An isoleucine near the end of a helix, with a valine on one side and a run of charged residues on the other, is the most distinctive feature of the site considered here. It belongs to a carboxymuconolactone decarboxylase family protein from Thermoplasmata, and the binder being varied against it is a nanobody (VHH).

Target sequence: MKKDPEQQEEMERRLAEEEKIVGHVPVVHQILSDRPDMLLPNLDVSESMFAGEKVLPHKVKHLIALGAAVAGGSPYCIRAQMENAKMFGATEDEVLEALQIACYMGMTRGQSISFRVFADVFGKEYTE

Starting nanobody: EVQLVESGGGLVQAGGSLRLSCVASGILIGGYAIAWYRQPPGNERDWVATINRERLNYADSVKGRFTVSRDNAKNTLYLQMNSLEPEDTATYYCWDYLVRIWGQGTLVTVSS

Computed backbone of the complex, before any changes:
């Protein structure tokens, strides 16, 4: 299938810039570089949320991302997003509160799922 | 609000030196990649140098002549430019990779 020359050129430009700034092209982006039609939308999604001023303050965006990283259980993402939030002025107390909120959401999800299974296994009936 | 403000530009003779500053507000310098770019008159912006935590990276055209440094207490990035050449004439910008914003730029003119 013939690739779109404009997409190819744009992708190569954005990857070259990433390499200059970050020092390498991430493996995910290397893999997707055979598909500019997939890679360019991924980069645009990130830019639409994190580049420049949008609606949410940058601190808030990174605290939200931190919460998602806690839910996903990735120590690397947790560290990265915590460091980013700190760069935008998140205090120790704000970060700790965000962590507690994220952990609490995990706890209540576990309860919501497991308690319904409990009711089913033990033949209990409850109104939703 | 995140802002980057460049200063220190001016007119200098070939062989001379200048130090540029980029003062940041709304973001702490030193946590992620921040870079210097330059835009020669009538041309596109070109990458000059990056500091990413402890790693320094320079364009071939400026290696050995330019040095990037930072002062975290002042939240300021510096570009020390030595052995300046007329080809270094440009408006110099700092750019933060995390927020993807530019400063207003500072003009450097190198006369022969």
């Amino acid at each position: 299938m013939k690739k779109d020359p404009e997409q190819q050129e744009e992708m190569e430009r954005r990857l070259a810039e990433e390499e200059k700034i970050v020092g390498h092209v991430p493996v995910v982006h290397q893999i997707l570089s055979d598909r500019p039609d997939m890679l360019l939308p991924n980069l645009d999604v990130s830019e639409s949320m994190f580049a420049g001023e949008k609606v949410l303050p940058h601190k808030v965006k990174h605290l939200i991302a931190l919460g998602a990283a806690v839910a996903g259980g990735s120590p690397y993402c947790i560290r990265a997003q915590m460091e980013n939030a700190k760069m935008f002025g998140a205090t120790e107390d704000e970060v700790l509160e965000a962590l507690q909120i994220a952990c609490y959401m995990g706890m209540t999800r576990g309860q919501s799922i497991s308690f319904r299974v409990f009711a089913d296994v033990f033949g209990k009936e409850y109104t939703e | 609000e995140v802002q980057l403000v460049e200063s220190g530009g001016g007119l200098v003779q070939a062989g001379g030196s200048l130090r540029l500053s980029c003062v940041a507000s709304g973001i702490l310098i030193g946590g992620y990649a921040i870079a210097w770019y330059r835009q020669p008159p009538g041309n596109e912006r070109d990458w000059v140098a990056t500091i990413n935590r402890e790693r320094l990276n320079y364009a071939d055209s400026v290696k050995g002549r330019f040095t990037v440094s930072r002062d975290n207490a002042k939240n300021t990035l510096y570009l020390q430019m030595n052995s300046l050449e007329p080809e270094d004439t440009a408006t110099y910008y700092c750019w933060d990779y995390l927020v993807r914003i530019w400063g207003q730029g500072t003009l450097v003119t190198v006369s022969s």

Nothing here was measured in an experiment: all structures and binding effects are computed. Residues are numbered sequentially along each chain, without an antibody numbering scheme. A script chooses the mutations, always in the nanobody, and each variant is built on the best design so far and compared with it.

The first variant is Y97L, in CDR3. The starting design has no reliable placement on the target, so what Tyr97 touches is unknown. Computed binding goes down. The variant cannot be placed reliably either, leaving no contacts to explain the result, and tyrosine stays.

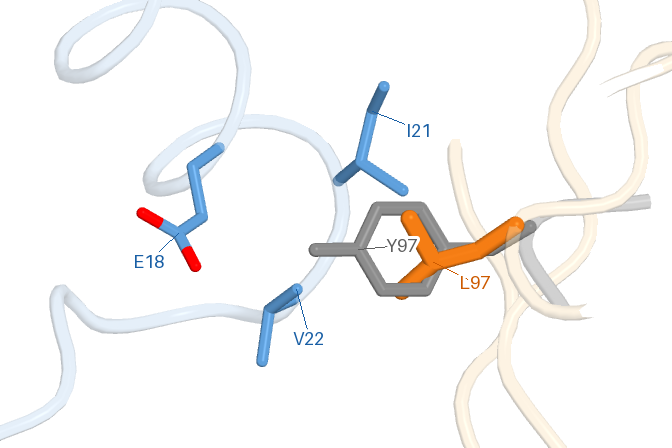
Y97L is shown beside target Glu18, Ile21 and Val22, with the old side chain in gray, the new one in orange and the target's residues in blue. The close-ups each come from a single predicted structure, whose polar contacts are dashed; some don't hold up in repeat predictions, and the text doesn't count them.

W95L+Y97E exchanges two CDR3 aromatics, both without known contacts, for an aliphatic side chain and an acid. The pair ranks lower and is dropped. Its position on the target is uncertain, and the effects of the two mutations cannot be separated.

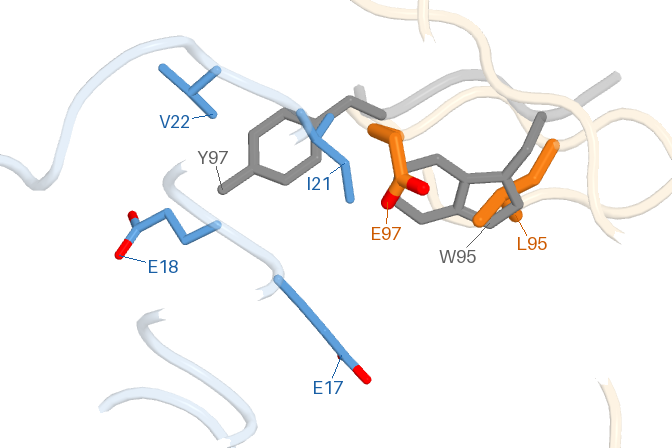
W95L+Y97E appears with target Glu17, Glu18, Ile21 and Val22.

Y97I replaces the same tyrosine with a hydrophobic side chain that branches close to the backbone. The calculation disfavors it. There is again no dependable model of the complex, but together with Y97L it suggests that hydrophobicity alone does not replace what tyrosine offers.

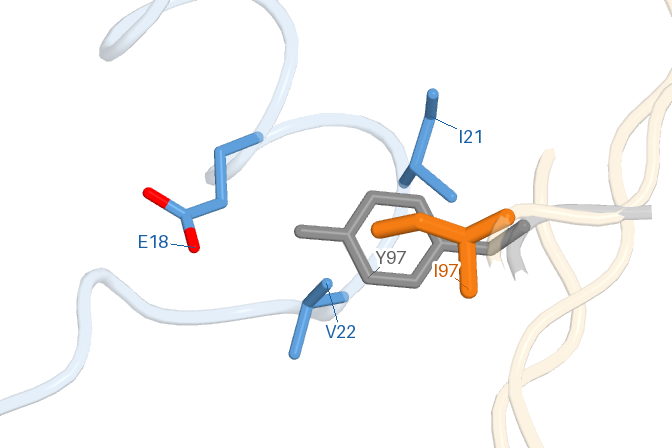
Y97I is drawn next to target Glu18, Ile21 and Val22.

Y97R puts a long, positively charged side chain in place of the ring. This variant is predicted to bind worse, and its placement is also unresolved. Every replacement so far has removed an aromatic ring, which may be the common cost. The starting sequence remains the best design so far.

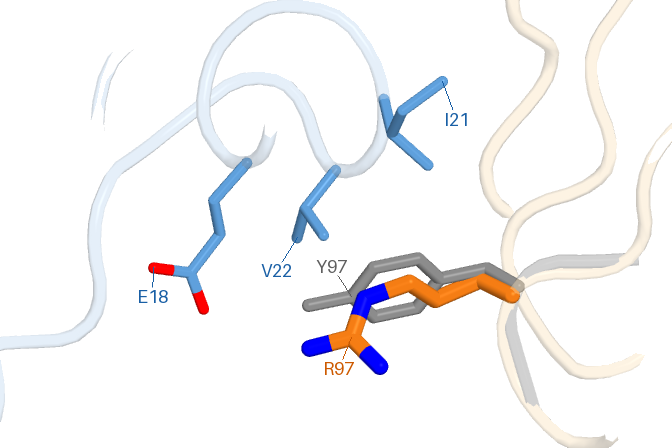
Y97R is seen with target Glu18, Ile21 and Val22.

In CDR1, Y32D turns another tyrosine with no assigned contacts into a small acid. Computed binding goes up, and the mutation is carried forward. The nanobody now has a credible position on the target, with Asp32 just grazing target Met87. So light a contact hardly explains the gain; perhaps the bulky tyrosine was in the way.

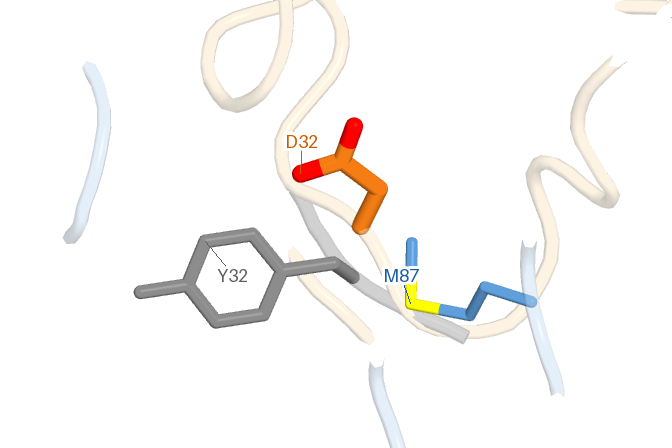
Y32D is shown near target Met87.

G31V adds a branched side chain next door, where the binder's Gly31 makes only glancing contact with target Met87. The variant ranks far lower and can no longer be placed with confidence. There may be no room for valine, or the loop may need a backbone conformation that glycine adopts more easily. Gly31 is retained.

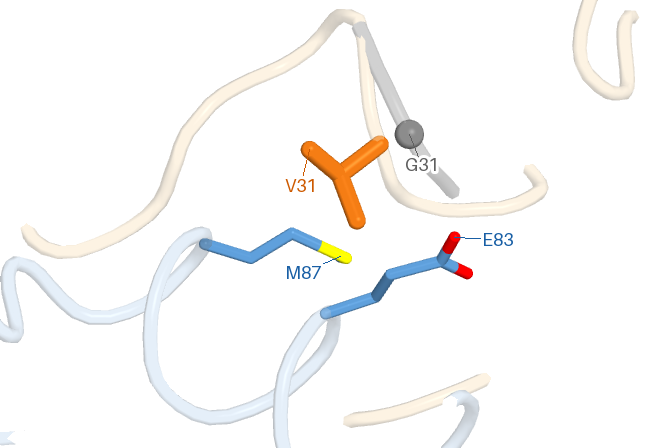
G31V is laid onto the earlier design's pose, with target Glu83 and Met87.

N57E+Y97V alters two loops. In CDR2, Asn57 hydrogen-bonds to the backbone of target Lys20, while Tyr97 can now be seen resting against target Ile21 and Val22. The calculation strongly disfavors the pair, which is discarded. No trustworthy complex emerges. Plausibly valine covers less hydrophobic surface, and glutamate is a poor partner for a backbone carbonyl, but neither effect is isolated.

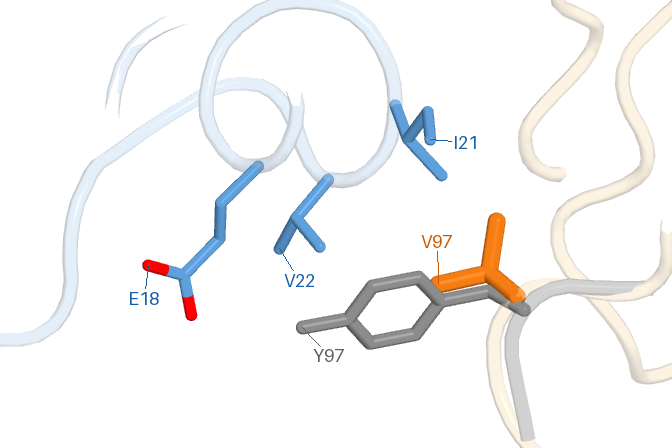
The Y97V mutation is pictured with target Glu18, Ile21 and Val22.

Next comes L28I+Y97L. Leu28 in CDR1 lies against target Met87 and shares a backbone-to-backbone hydrogen bond with it, and Tyr97 covers target Ile21 and Val22. Computed binding drops sharply, so neither mutation is kept. The binding geometry becomes uncertain. Since Y97L was disfavored alone, loss of the ring is a reasonable suspect, while the effect of L28I is unknown.

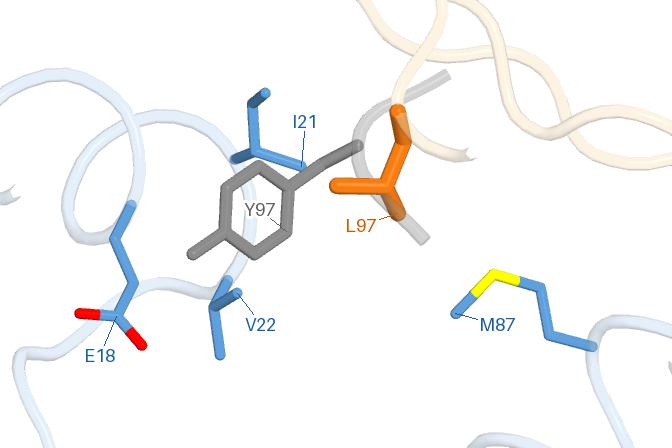
Y97L is displayed among target Glu18, Ile21, Val22 and Met87.

D32L offers a hydrophobic side chain where the binder's Asp32 brushes target Met87. It ranks lower, and aspartate stays. Leucine beside methionine sounds compatible, yet the variant has no well-defined placement. With both tyrosine and leucine ranking below aspartate, this position seems to prefer something small and polar, or perhaps the charge itself.

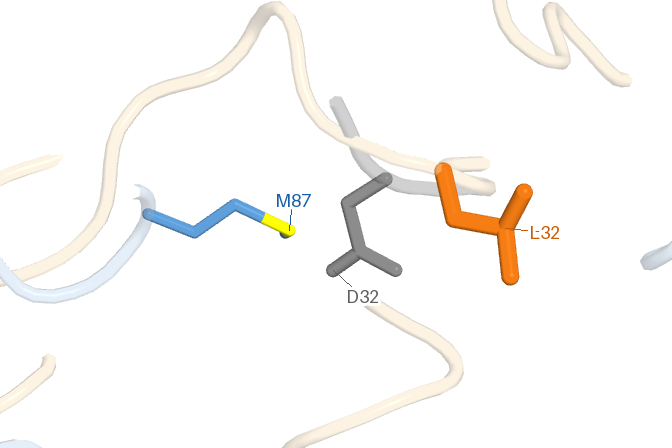
D32L is drawn beside target Met87.

R53H+N57R changes two polar contacts in CDR2: the salt bridge from Arg53 to target Glu83 and the hydrogen bond from Asn57 to the backbone of target Lys20. The variant is predicted to bind worse and is set aside. Its contacts cannot be read reliably. Histidine, shorter and mostly neutral, would probably give up the salt bridge, and arginine may be too long to stand in for asparagine.

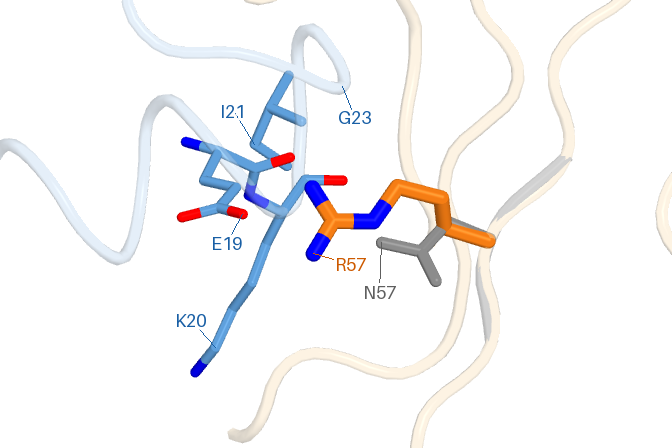
N57R is overlaid on the earlier design's pose, near target Glu19, Lys20, Ile21 and Gly23.

T50N+L98M involves both hydrophobic parts of the site. Thr50 in CDR2 touches target Ile21 and hydrogen-bonds to the backbone of target Lys20, while Leu98 in CDR3 leans on target Phe88. The calculation favors the pair, making it the best design so far. Asn50 still contacts target Ile21 and now bonds to that residue's backbone, and Met98 reaches target Asn84 and Met87 as well as Phe88. The binder's Tyr37 loses its contact with Ile21. Methionine's flexible reach could account for the gain, although the two mutations are only tested together.

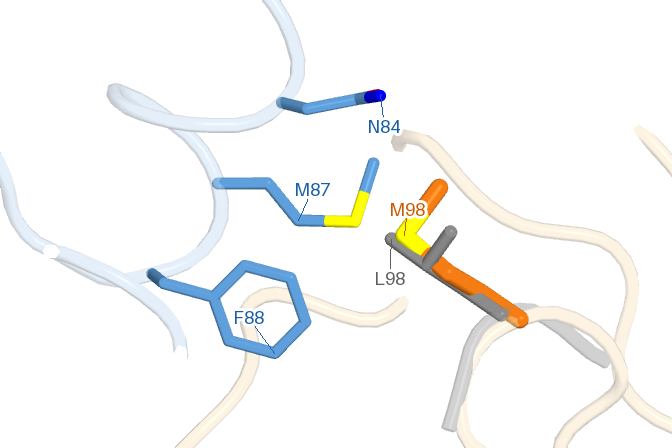
L98M is shown with target Asn84, Met87 and Phe88.

G31L places leucine at the CDR1 glycine that skims target Met87. Computed binding falls steeply, and the variant is rejected. As with valine, the complex becomes uncertain. Two differently shaped side chains giving the same result strengthen the inference that this spot needs glycine's small size or backbone freedom.

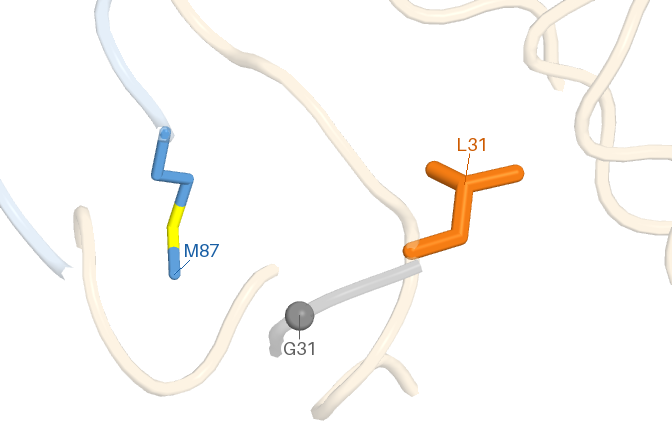
G31L is superimposed on the earlier design's pose beside target Met87.

A33K+N57D introduces two charges. Ala33 in CDR1 sits against target Ile21, and Asn57 still bonds to the backbone of target Lys20. This variant is predicted to bind much worse and is not kept. There is no reliable structure to inspect, but lysine could crowd a hydrophobic contact, and aspartate lacks the amide with which asparagine donates a hydrogen bond. Either could be responsible.

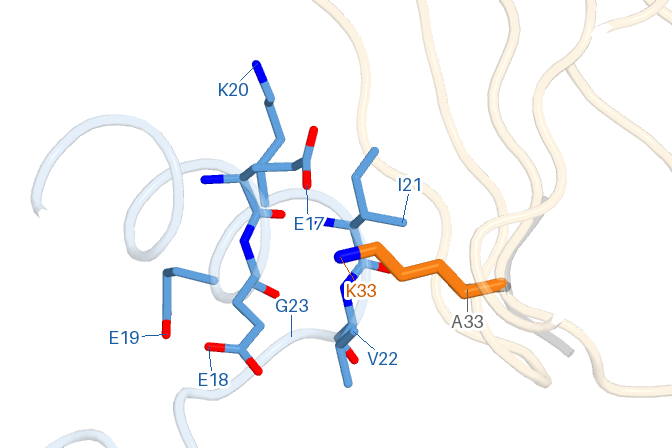
A33K is laid onto the earlier design's pose, alongside target residues Glu17 through Gly23.

W95Y swaps one aromatic for another where Trp95 of CDR3 meets target Ile21. It ranks far lower, so tryptophan remains. Although the change looks conservative, the nanobody loses its defined placement. The larger indole may fill space that tyrosine cannot, either against the target or in support of the binder's own loops.

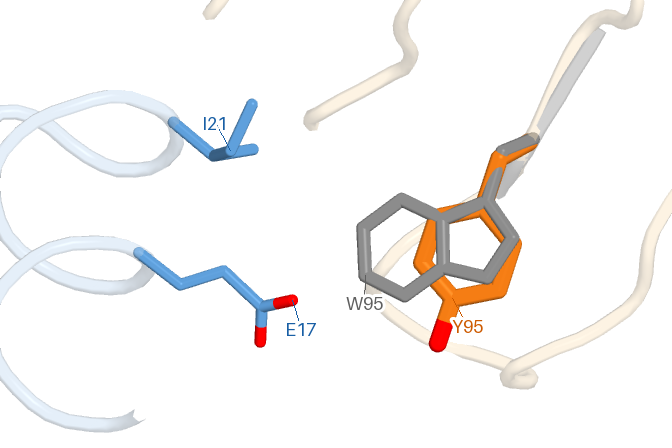
W95Y is set on the earlier design's pose, with target Glu17 and Ile21.

In L28K+R100P, the first mutation replaces the CDR1 leucine that packs and bonds with target Met87. The second removes Arg100 of CDR3, which forms salt bridges with target Glu17 and Glu47 and lies against Glu47 and Ala51. The pair is heavily disfavored by the calculation and is dropped. No convincing arrangement is found. Proline cannot make those salt bridges and may distort the loop, while lysine brings charge to a nonpolar contact.

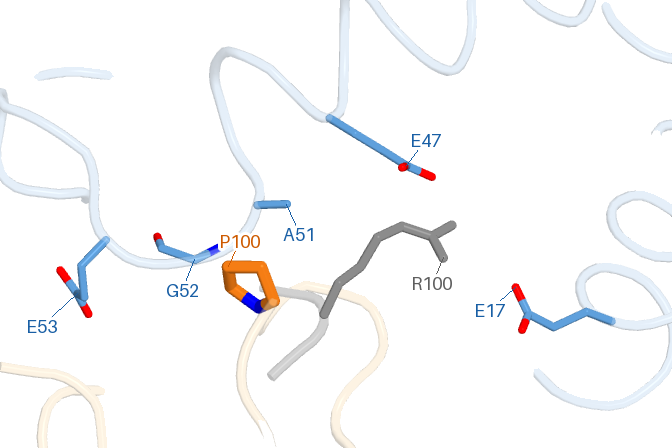
R100P is overlaid on the earlier design's pose, among target Glu17, Glu47, Ala51, Gly52 and Glu53.

N50V makes binder position 50 nonpolar, replacing the asparagine that both touches target Ile21 and hydrogen-bonds to its backbone. Computed binding rises, and valine is carried forward. Val50 keeps the packing and gives up the hydrogen bond. A hydrophobic match to isoleucine appears to be worth more here, possibly because a polar group must shed water to enter the interface.

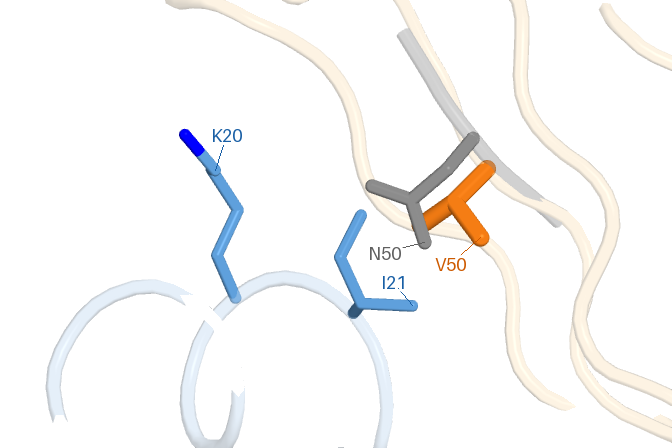
N50V appears next to target Lys20 and Ile21.

D32T+V50T puts threonine at two binder positions: Asp32, which by now rests against target Met87, and Val50, which contacts target Ile21. The variant ranks lower, leaving the best design so far unchanged. Thr32 only grazes Met87, Thr50 keeps the Ile21 contact and regains its hydrogen bond to the backbone of target Lys20, and the binder's Val99 stops packing against target Gly52. The result fits a preference for a nonpolar residue at position 50, though losing Asp32 may also matter.

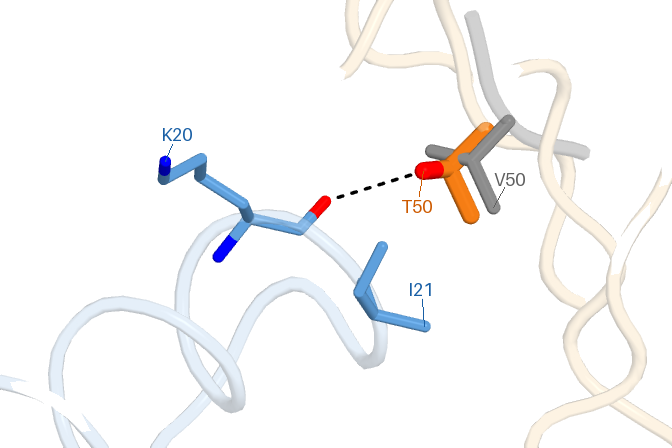
V50T is pictured with target Lys20 and Ile21.

R55Y+Y97W brings an aromatic ring into CDR2 and enlarges one in CDR3. Arg55 hydrogen-bonds to the backbone of target Glu19, Lys20 and Ile21 and touches Gly23, while Tyr97 lies on target Ile21 and Val22. This variant is predicted to bind better, and both mutations are kept. Tyr55 retains the bonds to target Glu19 and Lys20 and packs along Lys20, Val22 and Gly23. Trp97 spreads over target Glu17 and Glu18 in addition to Ile21 and Val22. Elsewhere in the binder, Trp95 loses its contact with Ile21 and Arg100 its salt bridge to Glu17. Broader aromatic coverage of the helix end probably outweighs those losses, though neither mutation can be credited alone.

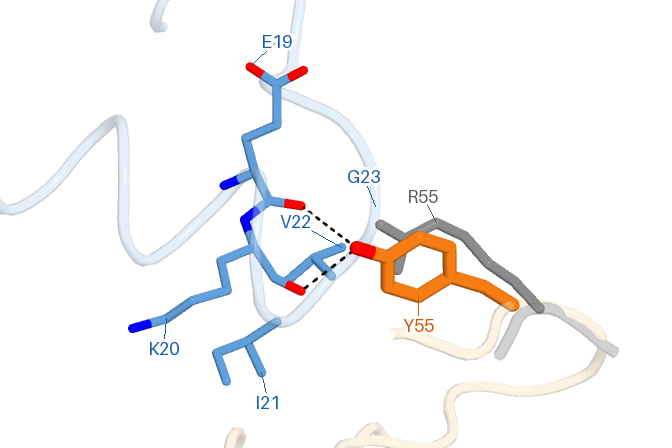
R55Y is drawn with target Glu19, Lys20, Ile21, Val22 and Gly23.

L28I+V99T changes two binder residues that pair their backbones with the target's. Leu28 bonds to and packs against target Met87, and Val99 in CDR3 bonds to target Gly52 while touching Gly52, His58 and Phe88. The pair ranks higher and is adopted. Both backbone bonds survive, Ile28 stays against Met87, and Thr99 packs with His58 and Phe88 but no longer with Gly52. The binder's Trp95 regains target Ile21, and its Ile101 picks up target Gly52 and Glu53. The mutated residues' own contacts do not explain the gain, which may come from a small resettling of CDR3.

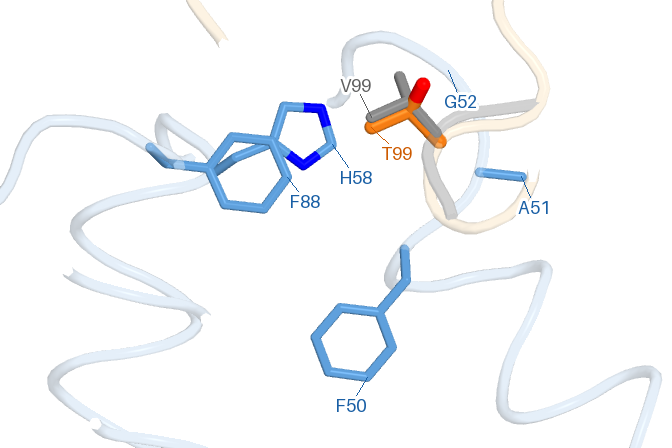
V99T is shown amid target Phe50, Ala51, Gly52, His58 and Phe88.

That variant is the best design overall. It differs from the start by L28I+Y32D+T50V+R55Y+Y97W+L98M+V99T, is predicted to bind far better, and has a confidently modelled interface.

Final nanobody: EVQLVESGGGLVQAGGSLRLSCVASGIIIGGDAIAWYRQPPGNERDWVAVINREYLNYADSVKGRFTVSRDNAKNTLYLQMNSLEPEDTATYYCWDWMTRIWGQGTLVTVSS

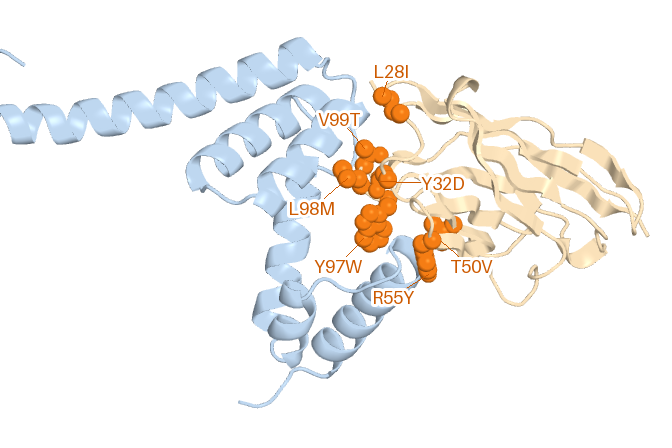
The whole final complex is shown with the target in pale blue, the binder in pale orange and the side chains that differ from the start as orange spheres.

The predictions favor a binder that covers two hydrophobic patches on this target. At the first, target Ile21 is surrounded by the binder's Ala33, Trp47, Val50, Trp95 and Trp97. Small nonpolar side chains appear to suit positions 33 and 50, tryptophan suits 95, and a large aromatic suits 97. The target backbone from Glu19 to Val22 takes hydrogen bonds from the binder's Asn52, Tyr55 and Asn57, all neutral side chains able to donate one.

The second patch, target Met87 and Phe88, is met by the binder's Val2, Ile27, Ile28, Met98 and Thr99, mostly nonpolar residues, with glycine at 31 and aspartate at 32 preferred along its edge. Binder positions 28 and 99 add backbone hydrogen bonds to target Met87 and Gly52, and arginines at 53 and 100 pair with target Glu83 and Glu47.

The single mutations argue against bulk at binder position 31, large hydrophobic residues at 32, a smaller ring at 95, loss of the ring at 97, and choosing a polar residue at 50 for the sake of a hydrogen bond. Charges at 28, 33 or 57 and removal of the arginine at 53 or 100 are also disfavored by the calculation, though less certainly, because those changes were only tried in pairs.